Q: The target is the conjugal transfer protein TraD from Hyphomicrobiales, or possibly one domain of it: MTAERKQEAREKFLLGGIVVKAGLLRADRAFLLGGLLELAKVVPGSVEHRRLCDAGEQAFKPPSLDNLSPRTDESAKWR

The starting design is a 92-residue minibinder: SKVAEKLLEELEEILKENPSDRDLILFAVRFIKEYDVPADDIPEFIEENEDFKKLSPRAKKFLVRLAEALSQMSEKDKEKLVEKLEKKILSN

Here is the predicted structure of the unmutated complex.
């Protein structure tokens, strides 16, 4: 594989990973394209753009255990 | 082929252990076939991607072995193997 083809493949692999992360790998292709066209209308620097970037950053984070309280107890066993 | 049978068995075990990795593995299988990704390039693609780098070592080895196997096959045999892998992924 040439260096140019390898770099192109890397970029496409990365983008495909994002589509999988969003749960859209098996989405209708016309629906996916339509959604991306709507996304492309969001102006860089806008409040909406910032909101979407924040959402994406949260999605890249590993699942957090901080919403699990420390449990001292064996009482969960009876459930 | 024995190689193909071993890959199908390994895929089933991987999906049993990590069912949430199904779509990542499906994408990777399709991508490796479509772009004829050399086995030597697979680790770089995996480790540069935040989601793929979290795959189990077993799943990562599977993808490398898949790329190696495909490189030894005719186009007809590649299509047959990938179709069988897709069916196994999508049926589980």
């Amino acid at each position: 594989m040439t260096a140019e083809r390898k770099q192109e493949a890397r970029e496409k692999f990365l983008l495909g990973g994002i589509v999988v992360k969003a749960g859209l790998l098996r989405a209708d292709r016309a629906f996916l394209l339509g959604g991306l066209l709507e996304l492309a209308k969001v102006v860089p620097g806008s409040v909406e753009h910032r909101r979407l970037c924040d959402a994406g950053e949260q999605a890249f984070k590993p699942p957090s255990l901080d919403n699990l309280s420390p449990r001292t107890d064996e009482s969960a066993k009876w459930r | 082929s024995k190689v193909a049978e071993k890959l199908l068995e390994e895929l089933e075990e991987i999906l049993k252990e990590n069912p949430s990795d199904r779509d990542l593995i499906l994408f990777a299988v399709r991508f490796i076939k479509e772009y004829d990704v050399p086995a030597d390039d697979i680790p770089e693609f995996i480790e540069e991607n935040e989601d793929f780098k979290k795959l189990s070592p077993r799943a990562k080895k599977f993808l490398v072995r898949l790329a190696e196997a495909l490189s030894q096959m005719s186009e007809k045999d590649k299509e047959k193997l990938v179709e069988k892998l897709e069916k196994k992924i999508l049926s589980n």

How does it sit?

A: Every structure and outcome here is computed, and none is measured. The binder mainly uses helices 2 and 3. Its F27, F31, F45 and F52 gather around target F13, while its L24, L26 and F27 cover target V20 and L25. Binder D41, E44 and E48 form salt bridges with target K6 and R10, and binder D23 and D51 pair with target R26 and K21, respectively.

Q: The first round is I42M, in helix 3, where the isoleucine has no lasting contact with the target. What happens?

A: It ranks worse. Methionine makes no lasting contact either, so the interface offers no explanation.

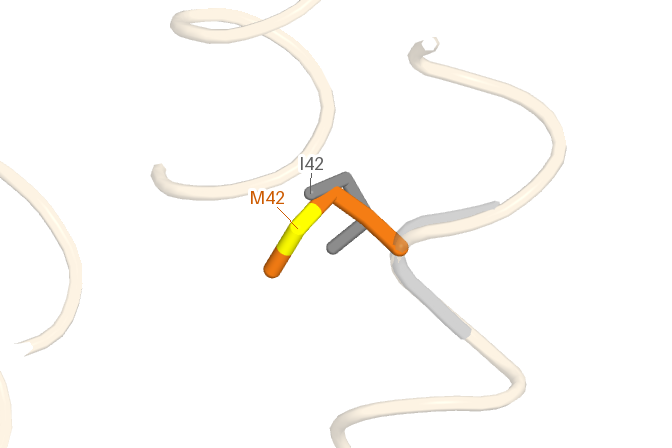
I42M, with no target residue near enough to draw; close-ups show old side chains in gray, new ones in orange and target residues in blue. Here and below, any dashes link polar atoms that lie close in one sampled model; the text counts only contacts that most of the models share.

Q: What about R22E/D41S/F52L/L90V? Binder R22 and L90 lie by target R26, D41 pairs with target K6, and F52 touches target F13.

A: Computed binding goes down sharply. The binder has no reliable placement, so new contacts cannot be read, and no single swap can be blamed.

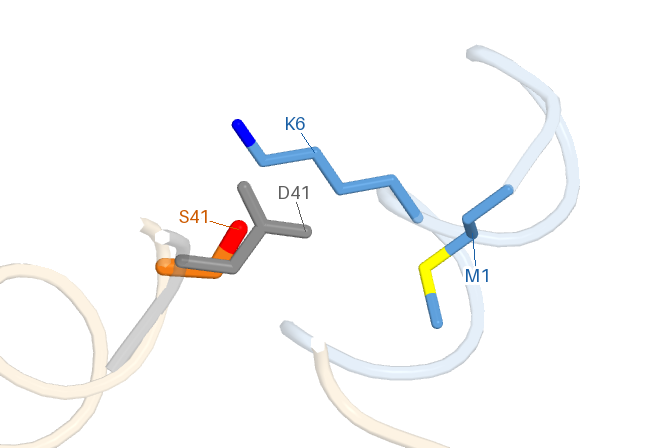
D41S with target M1 and K6.

Q: Binder F45, in helix 3, rests against target K6, A9, R10 and F13. How does F45W do?

A: The modelled interface deteriorates. Tryptophan keeps those contacts except K6, while binder E44 loses its bridge to target K6 and binder P38 leaves target M1. The larger ring probably fits this space less well.

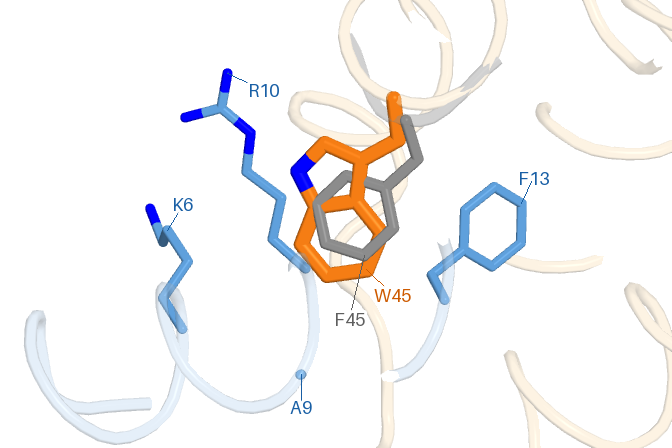
F45W with target K6, A9, R10 and F13, the old binder overlaid on the new pose.

Q: And E48Y, replacing the helix 3 glutamate that pairs with target R10?

A: It is expected to be a much weaker binder. Tyrosine lies against the arginine but cannot balance its charge, which suggests that the salt bridge matters more than packing here.

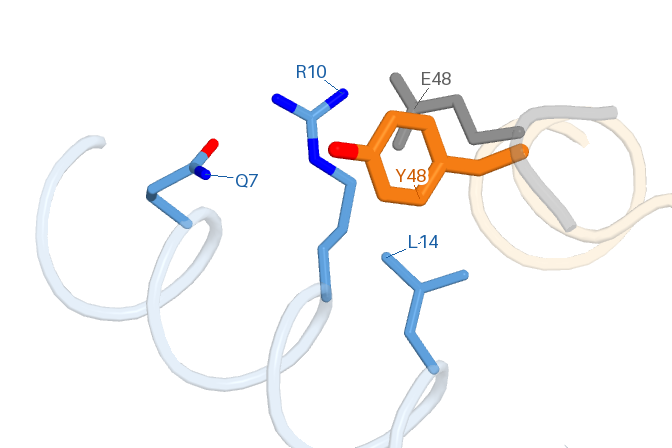
E48Y with target Q7, R10 and L14.

Q: P43M changes a helix 3 proline that makes no stable target contact. What follows?

A: Computed binding goes up, and P43M enters the working design. Methionine makes no stable contact itself, but neighbouring I42 now packs against target F13. Removing the proline may let the helix settle differently.

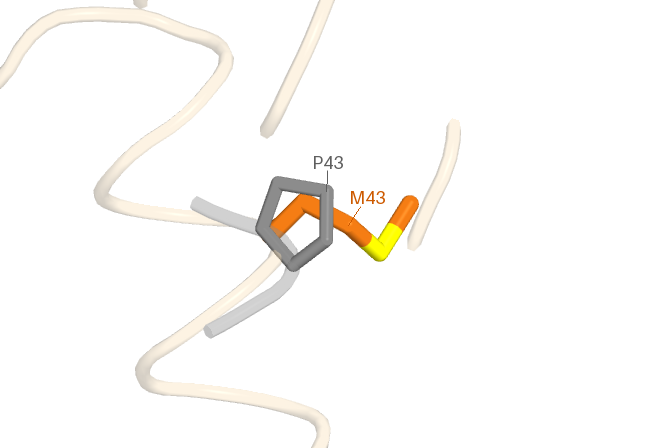
P43M, with no target residue close enough to show.

Q: On that background, what does F45W do, with the phenylalanine still against target K6, A9, R10 and F13?

A: It ranks far worse. The ring again misses target K6, binder E44 loses its bridges to target K6 and R10, and binder L90 leaves target R26. Tryptophan seems to disturb the charge pairs beside it.

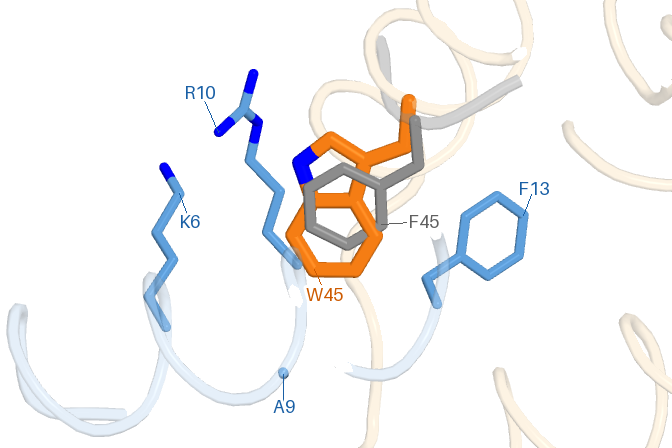
F45W with target K6, A9, R10 and F13, the old binder superimposed on the new pose.

Q: Next is D23N/E48N. Binder D23, in helix 2, touches target L25 and pairs with target R26, while E48 pairs with target R10.

A: The pair is predicted to impair binding. Binder N23 still touches target L25, and N48 only grazes target L14. Losing both salt bridges is the likely cause, though their shares cannot be separated.

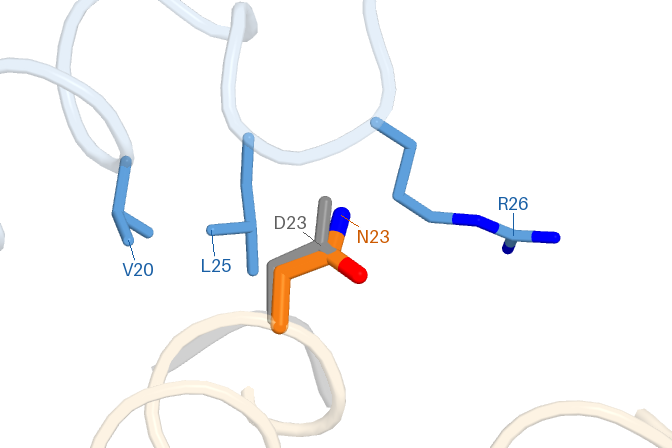
D23N with target V20, L25 and R26.

Q: How about I46F/E48K, both in helix 3? The isoleucine just brushes target F13, and the glutamate has its bridge to target R10.

A: The modelled interface deteriorates badly. Binder F46 packs against target F13, but K48 puts a positive charge beside target R10. Binder I42 also leaves target F13, and F45 leaves target K6. Repulsion plausibly contributes, though the added ring may too.

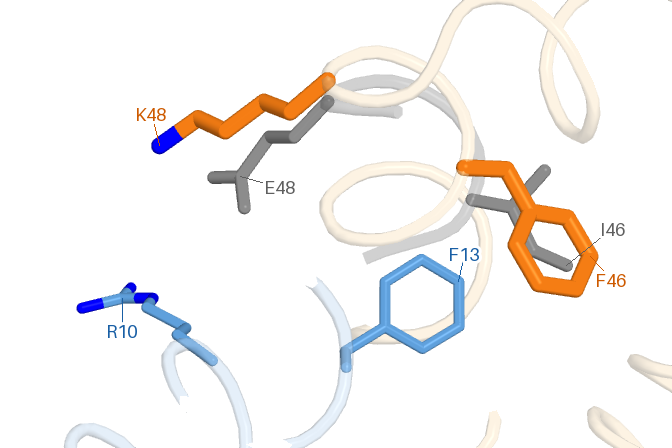
I46F/E48K with target R10 and F13.

Q: Binder L24, in helix 2, sits against target V20. What comes of L24R?

A: Computed binding is essentially unchanged, and the swap is not kept. Arginine hardly reaches the valine, while binder F52 gains contact with target G17. The leucine's packing may be dispensable, or the changes may offset each other.

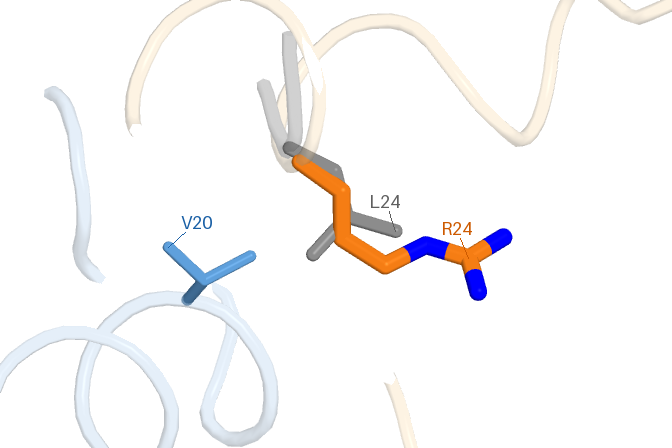
L24R with target V20.

Q: And L24Y/P57N, changing that same leucine on target V20 and a helix 4 proline with no regular target contact?

A: This ranks better, and both swaps join the working design. Tyrosine covers target V20, a reasonable match for a nonpolar side chain, while N57 stays off the target. Binder F52 reaches target G17, but it also did with L24R, so that hardly explains the gain. Either swap could be responsible.

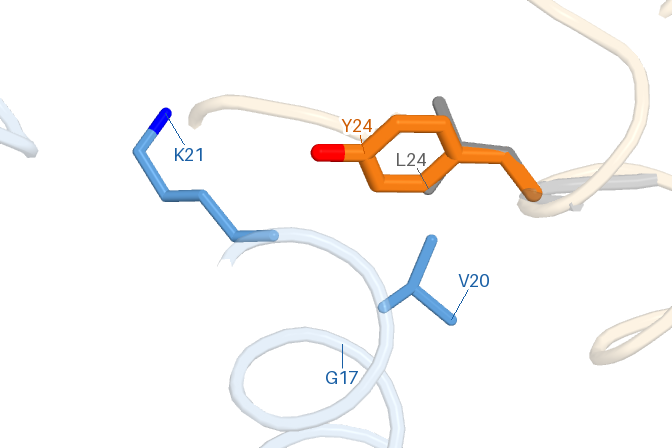
L24Y with target G17, V20 and K21.

Q: Now F31Y/E48L/F52R/L90V. In that order, the old residues contact target A9, K12 and F13; target R10; target F13 and G17; and target R26.

A: Computed binding drops steeply. Binder Y31 hydrogen-bonds to the backbone of target A9 but leaves K12. Binder L48 touches target R10 and L14 without a salt bridge, R52 moves to target F60, and V90 scarcely meets target R26. Binder Y24, I42 and D51 lose contacts too, so the damage is probably shared.

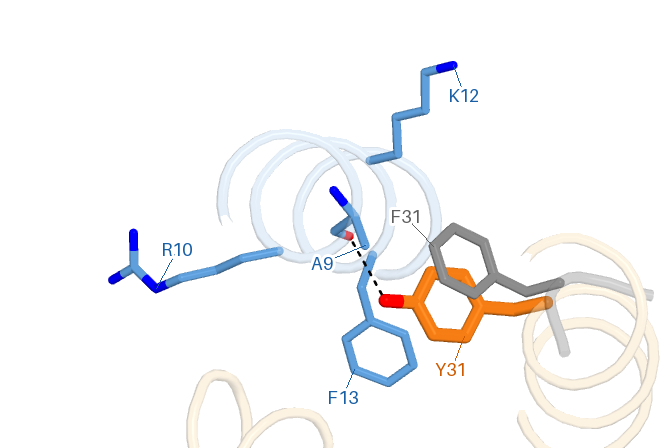
F31Y with target A9, R10, K12 and F13.

Q: What of F45T/E48Q, replacing the ring that spans target K6 to F13 and the acid paired with target R10?

A: It ranks much worse. Threonine reaches only target F13, and glutamine offers target R10 a hydrogen bond without a countercharge. Packing by binder D41 and I42 is lost as well. A thinner core and a missing charge pair probably both contribute.

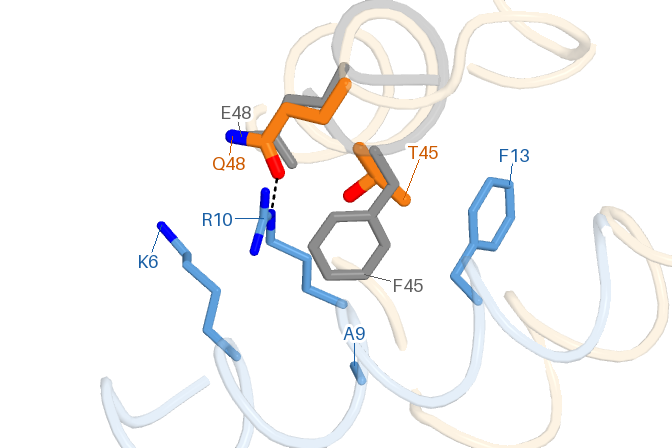
F45T/E48Q with target K6, A9, R10 and F13.

Q: Then R22E/F31W/I42F/F45Y. Binder R22 faces the like-charged target R26, and the other three touch target F13, with F31 and F45 also covering its neighbours.

A: A weaker binder is expected. Binder E22 bridges to target R26, W31 adds a hydrogen bond to the backbone of target A9, F42 stays on target F13, and E34 and Y35 reach target R5. However, binder Y45 loses target K6 and A9, D41 stops packing on target K6, and E44 loses its bridge there. Those losses may outweigh the gains.

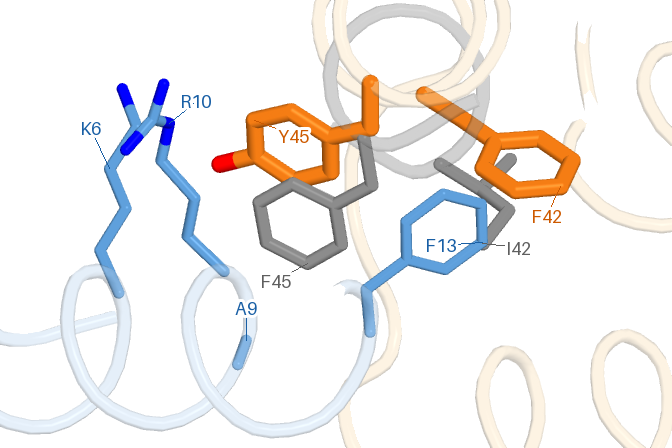
I42F/F45Y with target K6, A9, R10 and F13.

Q: Binder K61, in helix 4, has no persistent target contact. Does K61R change anything?

A: It ranks about the same and is set aside. Arginine keeps the charge and finds no persistent partner here either.

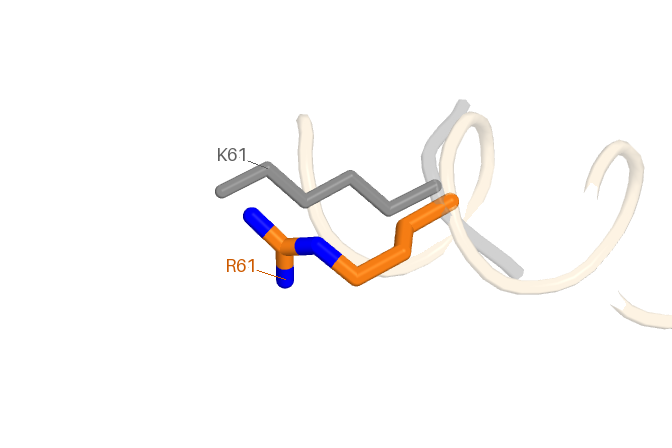
K61R, with no target residue within drawing range.

Q: And E68D, at another helix 4 position without a lasting target contact?

A: Computed binding holds level, so the working design keeps E68. The shorter acid also stays clear of the target, which probably explains the indifference.

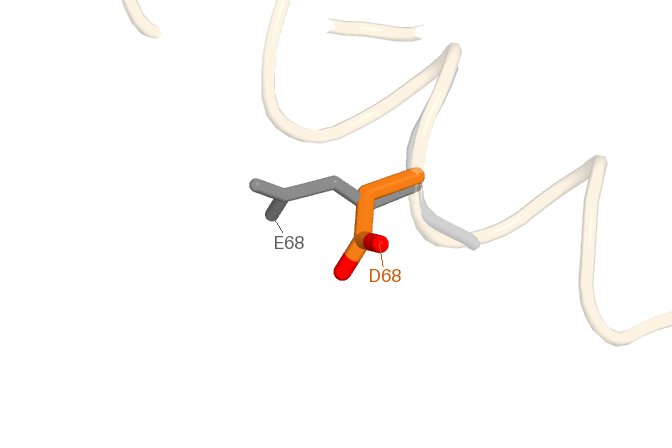
E68D, the old binder overlaid on the new pose, with no target residue near enough to draw.

Q: What about D41K/L90Q? The aspartate pairs with target K6, and the leucine, in helix 5, leans on target R26.

A: Together they are predicted to impair binding severely. Binder K41 faces target K6 with the same charge, and Q90 only skims target R26. Binder E34 and Y35 gain contacts around target R5, but I42, F45 and F52 each lose some packing. Charge reversal is a likely culprit, though it is not isolated.

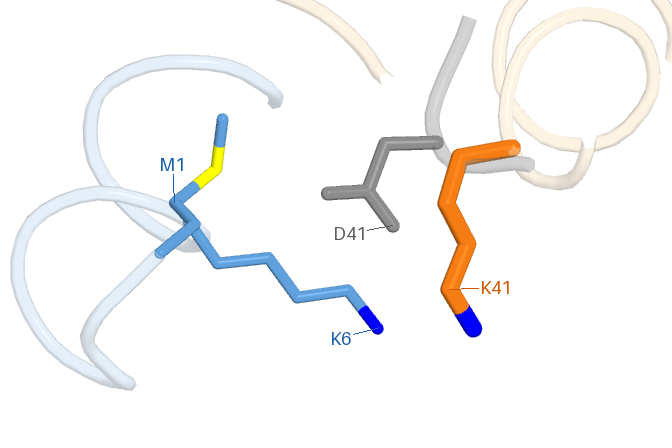
D41K with target M1 and K6.

Q: Binder R22, in helix 2, still sits near the positive target R26. How does R22K fare?

A: The ranking barely moves, and the swap is not adopted. Lysine presumably leaves the same repulsion in place.

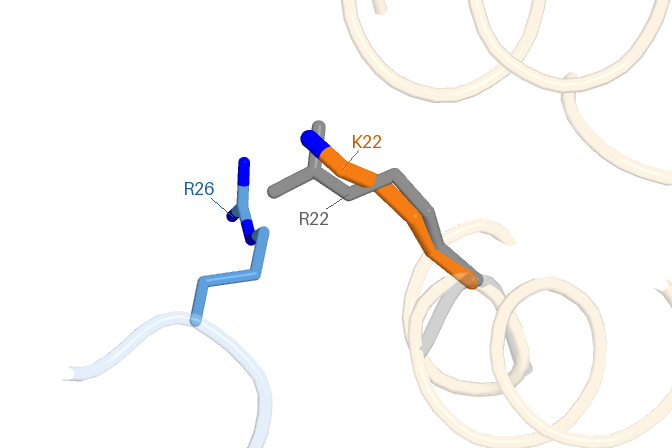
R22K with target R26, the old binder superimposed on the new pose.

Q: Binder F31, also in helix 2, covers target A9, K12 and F13. What does F31V do?

A: Computed binding falls a long way. Valine touches the same residues, but its surroundings rearrange. Binder F27 leaves target F13 and V20 for K12, and I42 loses target F13, while binder A28 and D23 pick up target F13 and V20, respectively. The ring's bulk probably holds the nonpolar cluster in place.

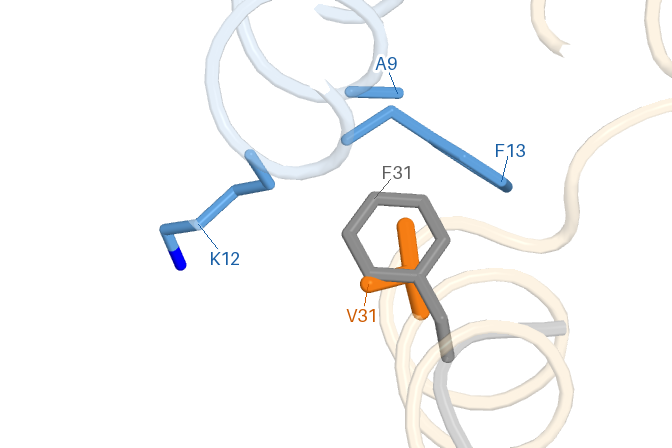
F31V with target A9, K12 and F13.

Q: And R22Q/Y35N/I42M/K61R? Binder R22 is near target R26, Y35 rests on target K12, I42 touches target F13, and K61 has no stable partner.

A: The modelled interface improves, and all four are carried forward. Binder Q22 removes a like charge beside target R26, N35 hydrogen-bonds to target K12, and M42 stays on target F13. Binder R61 packs against target W78 and R79 and hydrogen-bonds to the W78 backbone. Binder N49 gains target F13, while F52 loses target G17. No swap earns the credit alone. Earlier, I42M by itself ranked worse and K61R made no difference, so their effects may depend on context.

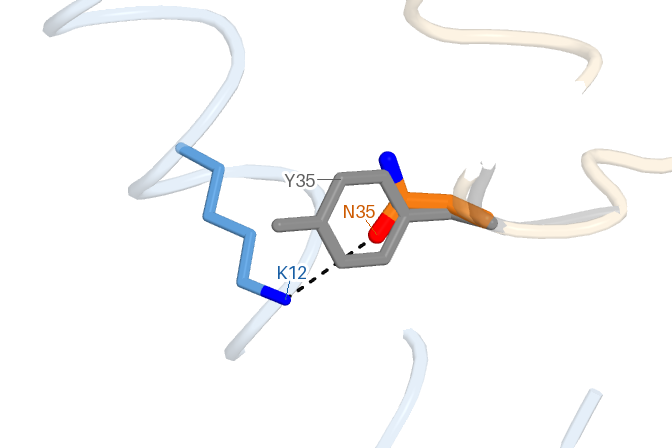
Y35N with target K12, the old binder overlaid on the new pose.

Q: Which design is best overall?

A: The one just formed, carrying R22Q/L24Y/Y35N/I42M/P43M/P57N/K61R. It ranks far better than the start, and its interface is predicted with confidence.

Its sequence is: SKVAEKLLEELEEILKENPSDQDYILFAVRFIKENDVPADDMMEFIEENEDFKKLSNRAKRFLVRLAEALSQMSEKDKEKLVEKLEKKILSN

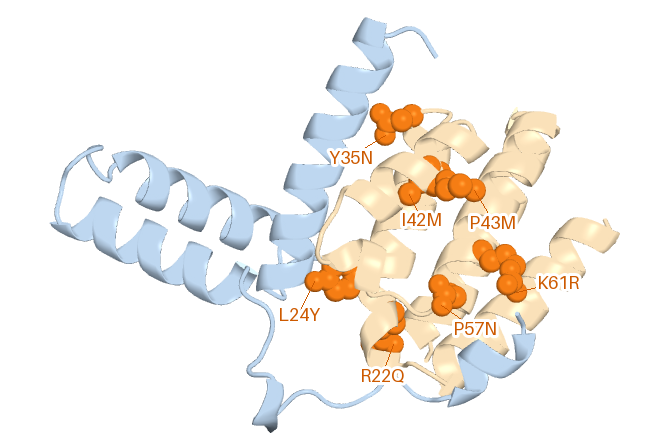
The final complex, with the target pale blue, the binder pale orange and side chains that differ from the start as orange spheres.

Q: What does this target want from a binder?

A: The predictions favor a nonpolar cluster around target F13, built from binder F27, F31, F45 and F52 and joined by M42, with Y24, L26 and F27 covering target V20 and L25. Size seems to matter: phenylalanine does much better than valine at binder position 31, and better than tryptophan at 45. Every replacement tried at 45 loses contact with target K6.

Around that cluster, they favor acids facing the target's positive side chains: binder D41, E44 and E48 for target K6 and R10, D23 for target R26, and D51 for target K21. The case is clearest for E48, since every design replacing it ranks worse.

The best design also has a neutral residue at binder position 22, a hydrogen-bonding one at 35, leucine at 90 against target R26, and arginine at 61 reaching the target's tail, though none is shown to help by itself. Methionine in place of proline at 43 is predicted to help without a direct contact. The predictions argue against shrinking F31, enlarging F45, removing the acids, or placing positive charges opposite target K6 and R10.